The target is a carboxypeptidase regulatory-like domain-containing protein from Cyanophyceae.

Target sequence: MLSFNQAPIALVAIALTFSSTPTPAKPMQPCTPSIEPGITVTVADAKTKTALEARIVIQEGNFQETLRVQGATASGHTIYGGAFERPGRYTVTASLSGYQSTVLKDVQVYKAECHVATRRLEIKLKRAVSQ

Starting nanobody, numbered sequentially along the chain: EVQLVESGGGLVQPGGSLRLSCAASGYTISDLHVGWYRQAPGKGREFVAAINYFGITYYADSVKGRFTISRDNSKNTVYLQMNSLRAEDTAVYYCAAAEKGDTKTVYWGQGTQVTVSS

Co-folded model of the target and the binder:
């Protein structure tokens, strides 16, 4: 009897017979529909650490945004947020009457796999001299 | 329990328009991130647009300028206005939601079919 160990590619055909029916159902689990802030800011008096409310502006080239209040910390610090899902390299300016403005340059916001990685900034403002 | 029900899908010619609706129950829509995703046969799910609890919107590059997401809090509903439709927009469109501050749990609707064909 001749060797039928060379049976036609029936052993290979096993790899061809997988019925990969599409998995029914729910869409694959992608990133959440959340819209994450690229930058959040809290502001405090540099000396007393007292919570302050300030105007926060971020800039990148022609893009400019005044950050909006998002909420408050448990200790009562107002949390400002913006650059929602917008990666970039920002200049951040905090200003308040009676205080010296603070400018933070080169605040880098990166996109992680799904959403921006939020840069949390705690800005301390110094009181204006002679004021 | 959050339930999301999509509607407004259908057959439309290229260049046409459709408006999708995502009605929520069991939760207040203004406390959610709400997004639209789409999935064509044999492809992975693709992000289309989202609106957060502040009303900030975000769009995939492929739909910017053609699609608009909006919210009507009085009807607990999010809309996707789709203009200038193309054959490549053909897909099942899913509404999805996440609670404020929760980056892991997603609630999904059942989907509505959009077919762009002459």
């Amino acid at each position: 009897m001749l060797s039928f160990n060379q049976a036609p590619i029936a052993l290979v055909a096993i790899a061809l017979t997988f019925s990969s029916t599409p998995t029914p159902a729910k869409p694959m689990q992608p990133c959440t529909p959340s819209i994450e802030p690229g930058i959040t800011v809290t502001v405090a008096d540099a000396k007393t650490k007292t919570a302050l409310e300030a105007r926060i502006v971020i800039q990148e080239g022609n893009f400019q945004e005044t950050l909006r209040v998002q909420g408050a910390t448990a200790s009562g610090h107002t949390i400002y947020g913006g650059a929602f899902e917008r990666p970039g390299r920002y200049t951040v300016t905090a200003s308040l009457s009676g205080y010296q403005s603070t400018v933070l340059k080169d605040v880098q916001v990166y996109k992680a796999e799904c959403h921006v990685a939020t840069r949390r900034l705690e800005i301390k403002l110094k009181r204006a001299v002679s004021q | 329990e959050v339930q999301l029900v999509e509607s407004g899908g259908g057959l439309v010619q290229p260049g046409g328009s459709l408006r999708l609706s995502c009605a929520a129950s069991g939760y207040t829509i203004s406390d959610l991130h709400v997004g639209w995703y789409r999935q064509a046969p044999g492809k992975g799910r693709e992000f289309v647009a989202a609106i957060n609890y502040f009303g900030i919107t975000y769009y995939a590059d492929s739909v910017k300028g053609r699609f608009t997401i909006s919210r009507d809090n009085s009807k607990n509903t999010v809309y996707l206005q789709m203009n200038s439709l193309r054959a490549e927009d053909t897909a099942v469109y899913y509404c999805a939601a996440a609670e404020k501050g929760d980056t892991k749990t997603v609630y999904w609707g059942q989907g509505t079919q959009v077919t762009v064909s002459s």

All structures and binding outcomes here were computed, not measured.

## Round 1: G35D and K104A

G35D in CDR1 and K104A in CDR3 lowered the binder's predicted affinity. Neither design could be placed reliably on the target, so contacts offered no explanation. The starting design remained the incumbent, the best so far.

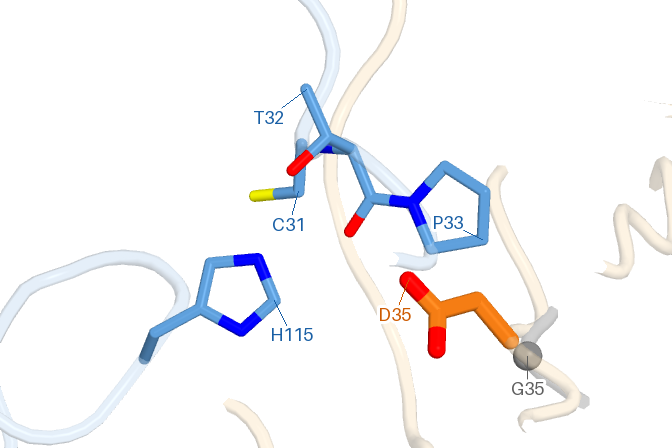
G35D near target Thr32 and Pro33, with the old binder overlaid on the new pose (old side chain gray, new orange, target residues blue). Dashes in these pictures mark polar contacts in a single prediction; the text counts only contacts that most of the models share.

## Round 2: N52L

Modeling suggested that N52L, in CDR2, cost the binder affinity. It traded a polar amide for a similarly sized hydrocarbon, but the binding geometry stayed too uncertain to say what was lost. Asn52 was kept.

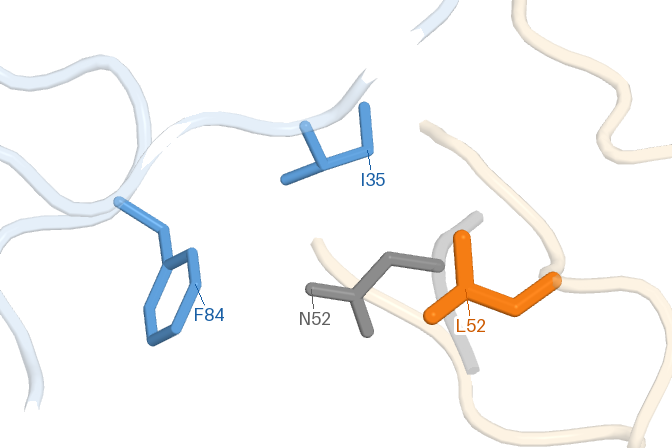
N52L beside target Ile35 and Phe84.

## Round 3: H33S and A98S

In silico, the H33S and A98S variant improved on the incumbent and replaced it. A credible pose emerged, with Ser33 in CDR1 against target Ser34 and Ser98 in CDR3 against target Pro33. Removing the bulky histidine may have let this target loop approach, though neither change was tested alone.

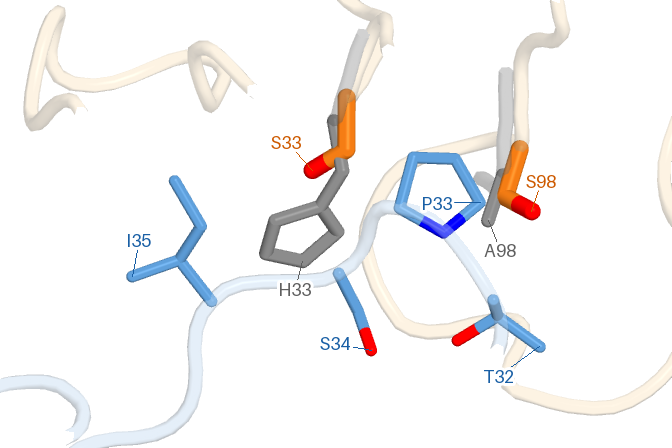
H33S and A98S along target Thr32 to Ile35.

## Round 4: I51Y and S98M

I51Y with S98M appeared highly detrimental to predicted binding. Ile51 in CDR2 had grazed target Ile35, and binder Ser98 had rested on target Pro33. The variant had no dependable pose, perhaps because one or both larger side chains crowded that loop.

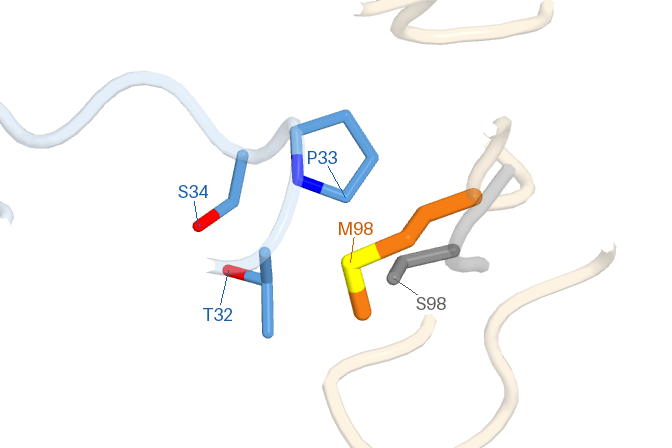
S98M near target Thr32, Pro33 and Ser34.

## Round 5: A50V and T57Y

The computed verdict on A50V and T57Y, both in CDR2, was weaker binding. Binder Ala50 had sat against target Pro33, while Thr57 had skimmed target Ile35. Placement became uncertain, and added bulk was again a plausible cause.

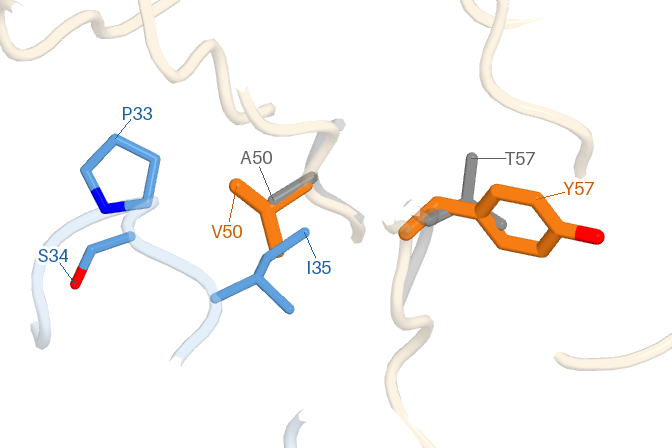
A50V and T57Y overlaid on the earlier pose, near target Pro33 and Ile35.

## Round 6: S33Y and F54Y

Modeled with the target, the S33Y and F54Y variant seemed a much weaker binder. Binder Ser33 had touched target Ser34, and Phe54 in CDR2 had lain against target Gln70 and Phe84. No clear pose survived. A large ring at 33 or an extra hydroxyl at 54 could have been responsible.

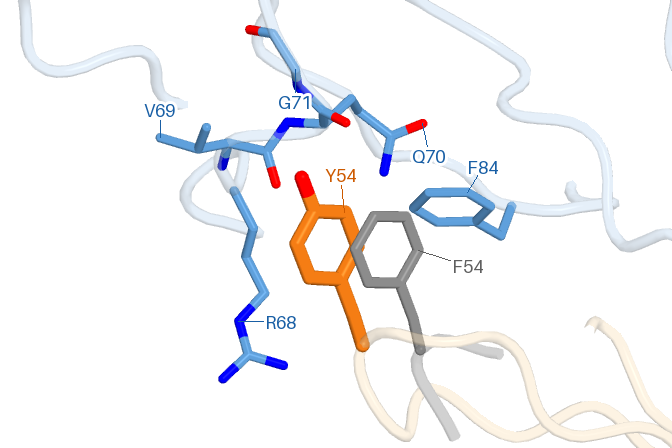
F54Y near target Arg68, Gln70 and Phe84.

## Round 7: G35L and V106L

G35L and V106L made predicted binding far worse. Binder Gly35 had just reached target Pro33, and Val106 in CDR3 had leaned on target Thr32. The variant could not be positioned with confidence, suggesting too little room for leucine at one or both sites.

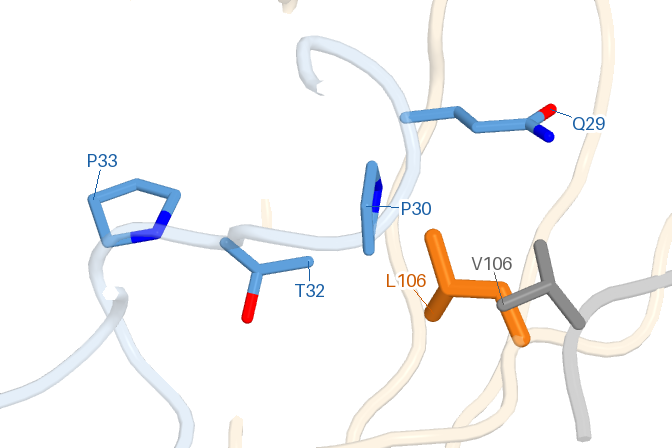
V106L near target Pro30, Thr32 and Pro33.

## Round 8: N52M and Y58A

Modeling indicated a large loss of affinity upon N52M and Y58A. Both original CDR2 residues had contacted target Ile35, and the pose became unreliable without them. Losing the compact amide, the broad ring or both may have left that isoleucine poorly held.

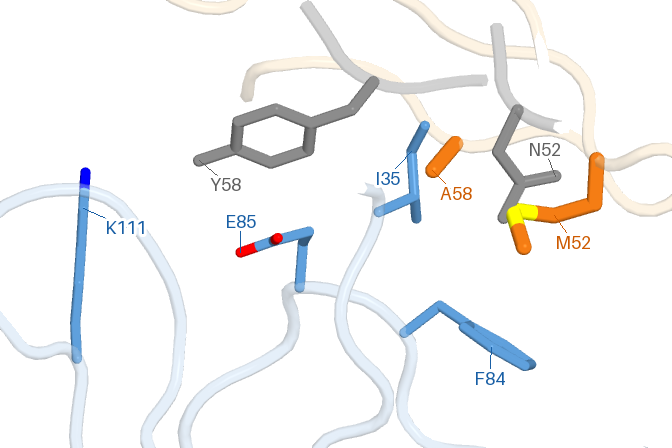
Y58A and N52M near target Ile35, Phe84 and Glu85.

## Round 9: S98D

In silico, the S98D variant's affinity declined relative to the incumbent. Binder Ser98 had nestled against target Pro33, whereas aspartate left the pose unresolved. A carboxylate is probably costly to bury beside a proline ring, which cannot donate a hydrogen bond to it.

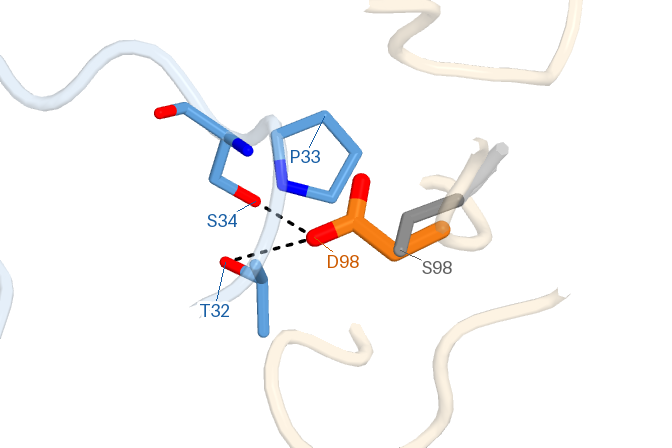
S98D beside target Thr32, Pro33 and Ser34.

## Round 10: V34I and G35M

V34I and G35M looked very damaging to computed binding. Both CDR1 positions had brushed target Pro33, and enlarging them left no trustworthy placement. Light contact apparently did not mean there was space to fill.

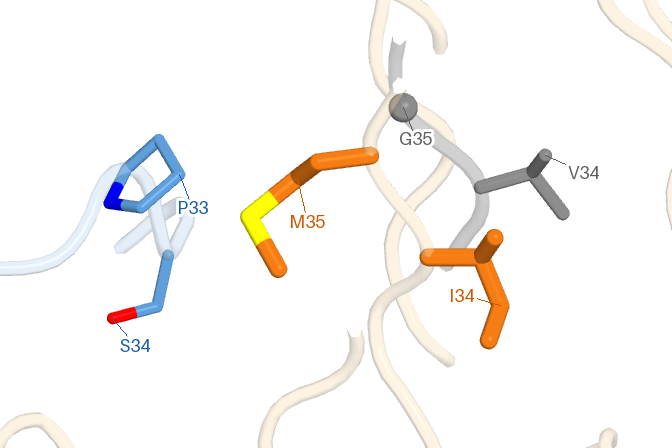
G35M and V34I near target Pro33 and Ser34.

## Round 11: I56V and V106A

For I56V and V106A, the predicted verdict was improved binding, and both were carried forward. In CDR2, Val56 kept isoleucine's contact with target Phe84 but lost the one with Ile35. Binder Ala106 only grazed target Thr32 and Pro33, where valine had pressed on Thr32.

Elsewhere, binder Ala96 now met target Pro33, and the backbone of binder Thr103 hydrogen-bonded to target Thr32. The trimming may have let CDR3 settle closer.

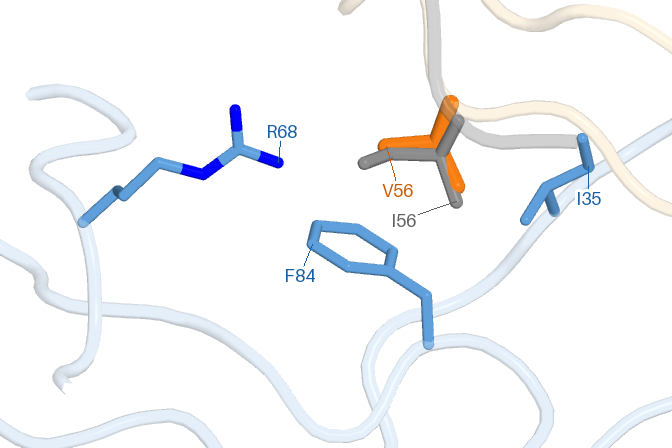
I56V near target Ile35, Arg68 and Phe84.

## Round 12: N52H and Y58R

The modeled N52H and Y58R variant seemed a weaker binder. Like asparagine, His52 touched target Ile35 and hydrogen-bonded to its backbone. Binder Arg58 kept tyrosine's contact with Ile35 and also reached target Glu85. These contacts did not explain the decline.

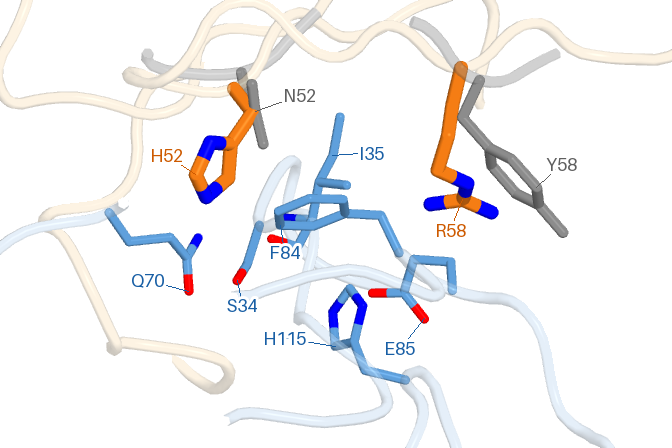
N52H and Y58R near target Ile35, Phe84 and Glu85.

## Round 13: F54L and T103P

F54L and T103P strengthened predicted binding, giving a new incumbent. Binder Leu54 gave up phenylalanine's contact with target Val69, kept Gln70 and Phe84, and gained a hydrogen bond from its own backbone to target Arg68.

In CDR3, Pro103 retained the backbone bond to target Thr32 and the contact with Glu36, but lost His115. Proline may have stiffened the loop in a useful shape, though either change could account for the gain.

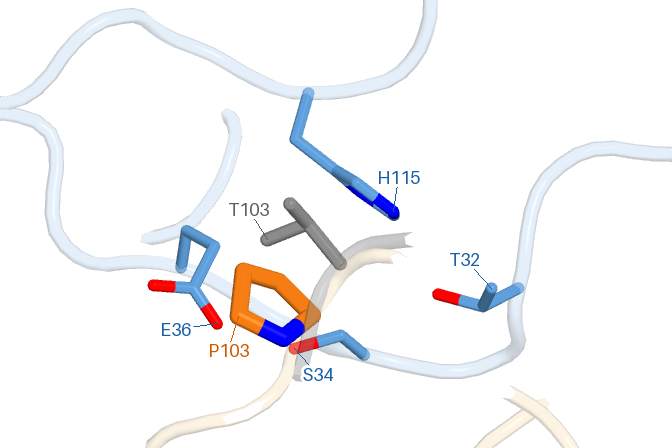
T103P near target Thr32, Glu36 and His115.

## Round 14: G35D and V56A

Upon G35D and V56A, modeled affinity fell sharply. Binder Gly35 had lightly touched target Pro33, and Val56 had rested on target Phe84. The pose was now indeterminate, possibly from putting a charge beside the proline or withdrawing nonpolar surface from the phenylalanine.

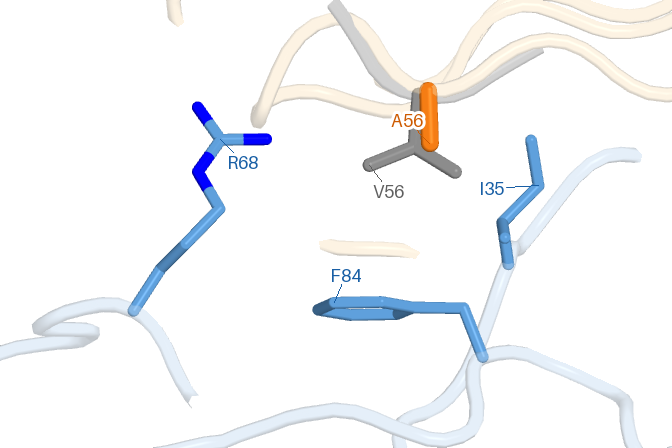
V56A overlaid on the earlier pose, near target Ile35 and Phe84.

## Round 15: Y58K

In silico, Y58K greatly improved affinity over the incumbent and was kept. Lysine lay against target Ile35, as tyrosine had, so the contacts did not explain the jump. Its positive charge might suit nearby target Glu85, but no salt bridge was seen, and arginine had fared worse here when paired with N52H.

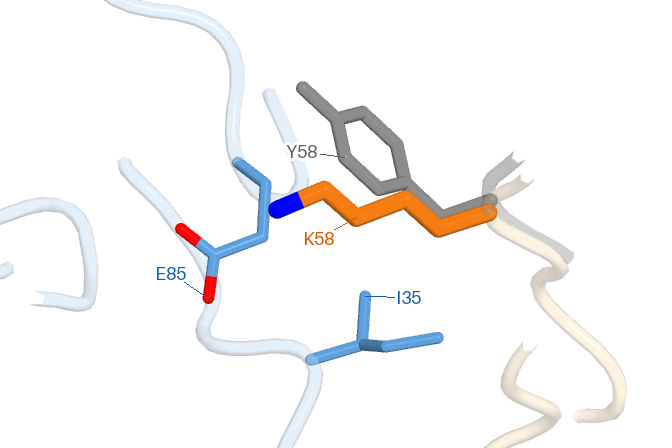
Y58K beside target Ile35 and Glu85.

## Round 16: S33D and N52S

Together, S33D and N52S appeared inconsequential for predicted binding, so the incumbent stayed. Binder Ser33 had by now been hydrogen-bonding to the backbone of target Pro33. Asp33 instead touched target Ser34 and bonded to the Ile35 backbone, close to the like charge of Glu36. Binder Ser52 still touched Ile35 but lacked asparagine's bond to its backbone.

Framework Arg45 gained contact with target Pro30, while binder Lys100 lost its bond to the target's Gln70 backbone. Gains and losses may have canceled.

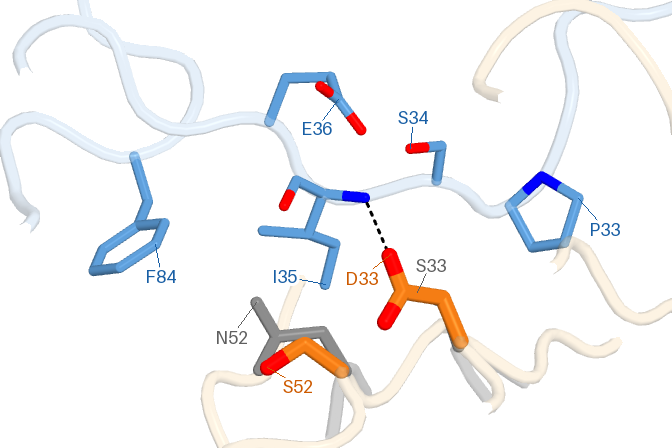
S33D and N52S near target Pro33, Ser34, Ile35 and Glu36.

## What this target wants

The best design came from round 15 and carried H33S, F54L, I56V, Y58K, A98S, T103P and V106A. It was predicted to bind far better than the start, through a confidently modeled interface.

Final sequence: EVQLVESGGGLVQPGGSLRLSCAASGYTISDLSVGWYRQAPGKGREFVAAINYLGVTKYADSVKGRFTISRDNSKNTVYLQMNSLRAEDTAVYYCAASEKGDPKTAYWGQGTQVTVSS

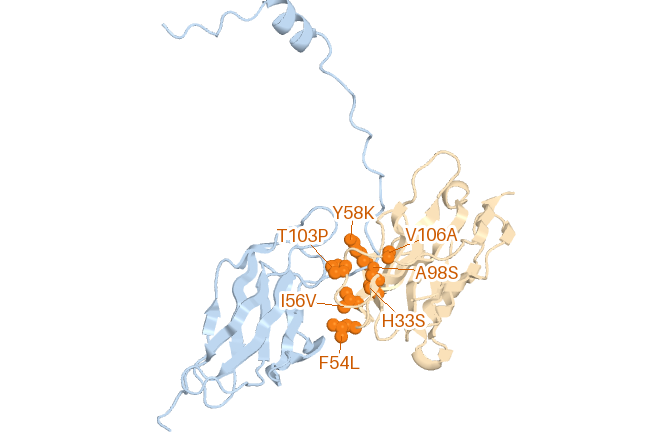
The whole final complex, target pale blue and binder pale orange, with side chains that differ from the start as orange spheres.

The predictions favor a close fit around the target loop from Pro30 to Glu36. Small binder residues suit its center: Ala50, Ala96 and Ser98 against target Pro33, Ala106 against Thr32, and glycine kept at binder position 35. Two framework aromatics, never varied, complete the fit. Tyr37 meets target Pro30 and Pro33 and hydrogen-bonds to the backbone of Cys31 and Thr32, while Trp108 rests on Pro30.

The loop's backbone also takes hydrogen bonds from compact polar side chains at binder positions 33 and 52, and binder Pro103 bonds through its own backbone to target Thr32. Around target Ile35 and Phe84, the models favor moderate aliphatic surfaces from Leu54, Val56 and Lys58, the last being the only gain traced to a single change. Binder Lys100 adds a bond to the target's Gln70 backbone.

The predictions argue against extra bulk near target Pro33 and against aspartate at binder position 98. Every replacement of Gly35 also lost ground, as did alanine at 56 or 58, although each came with a second change.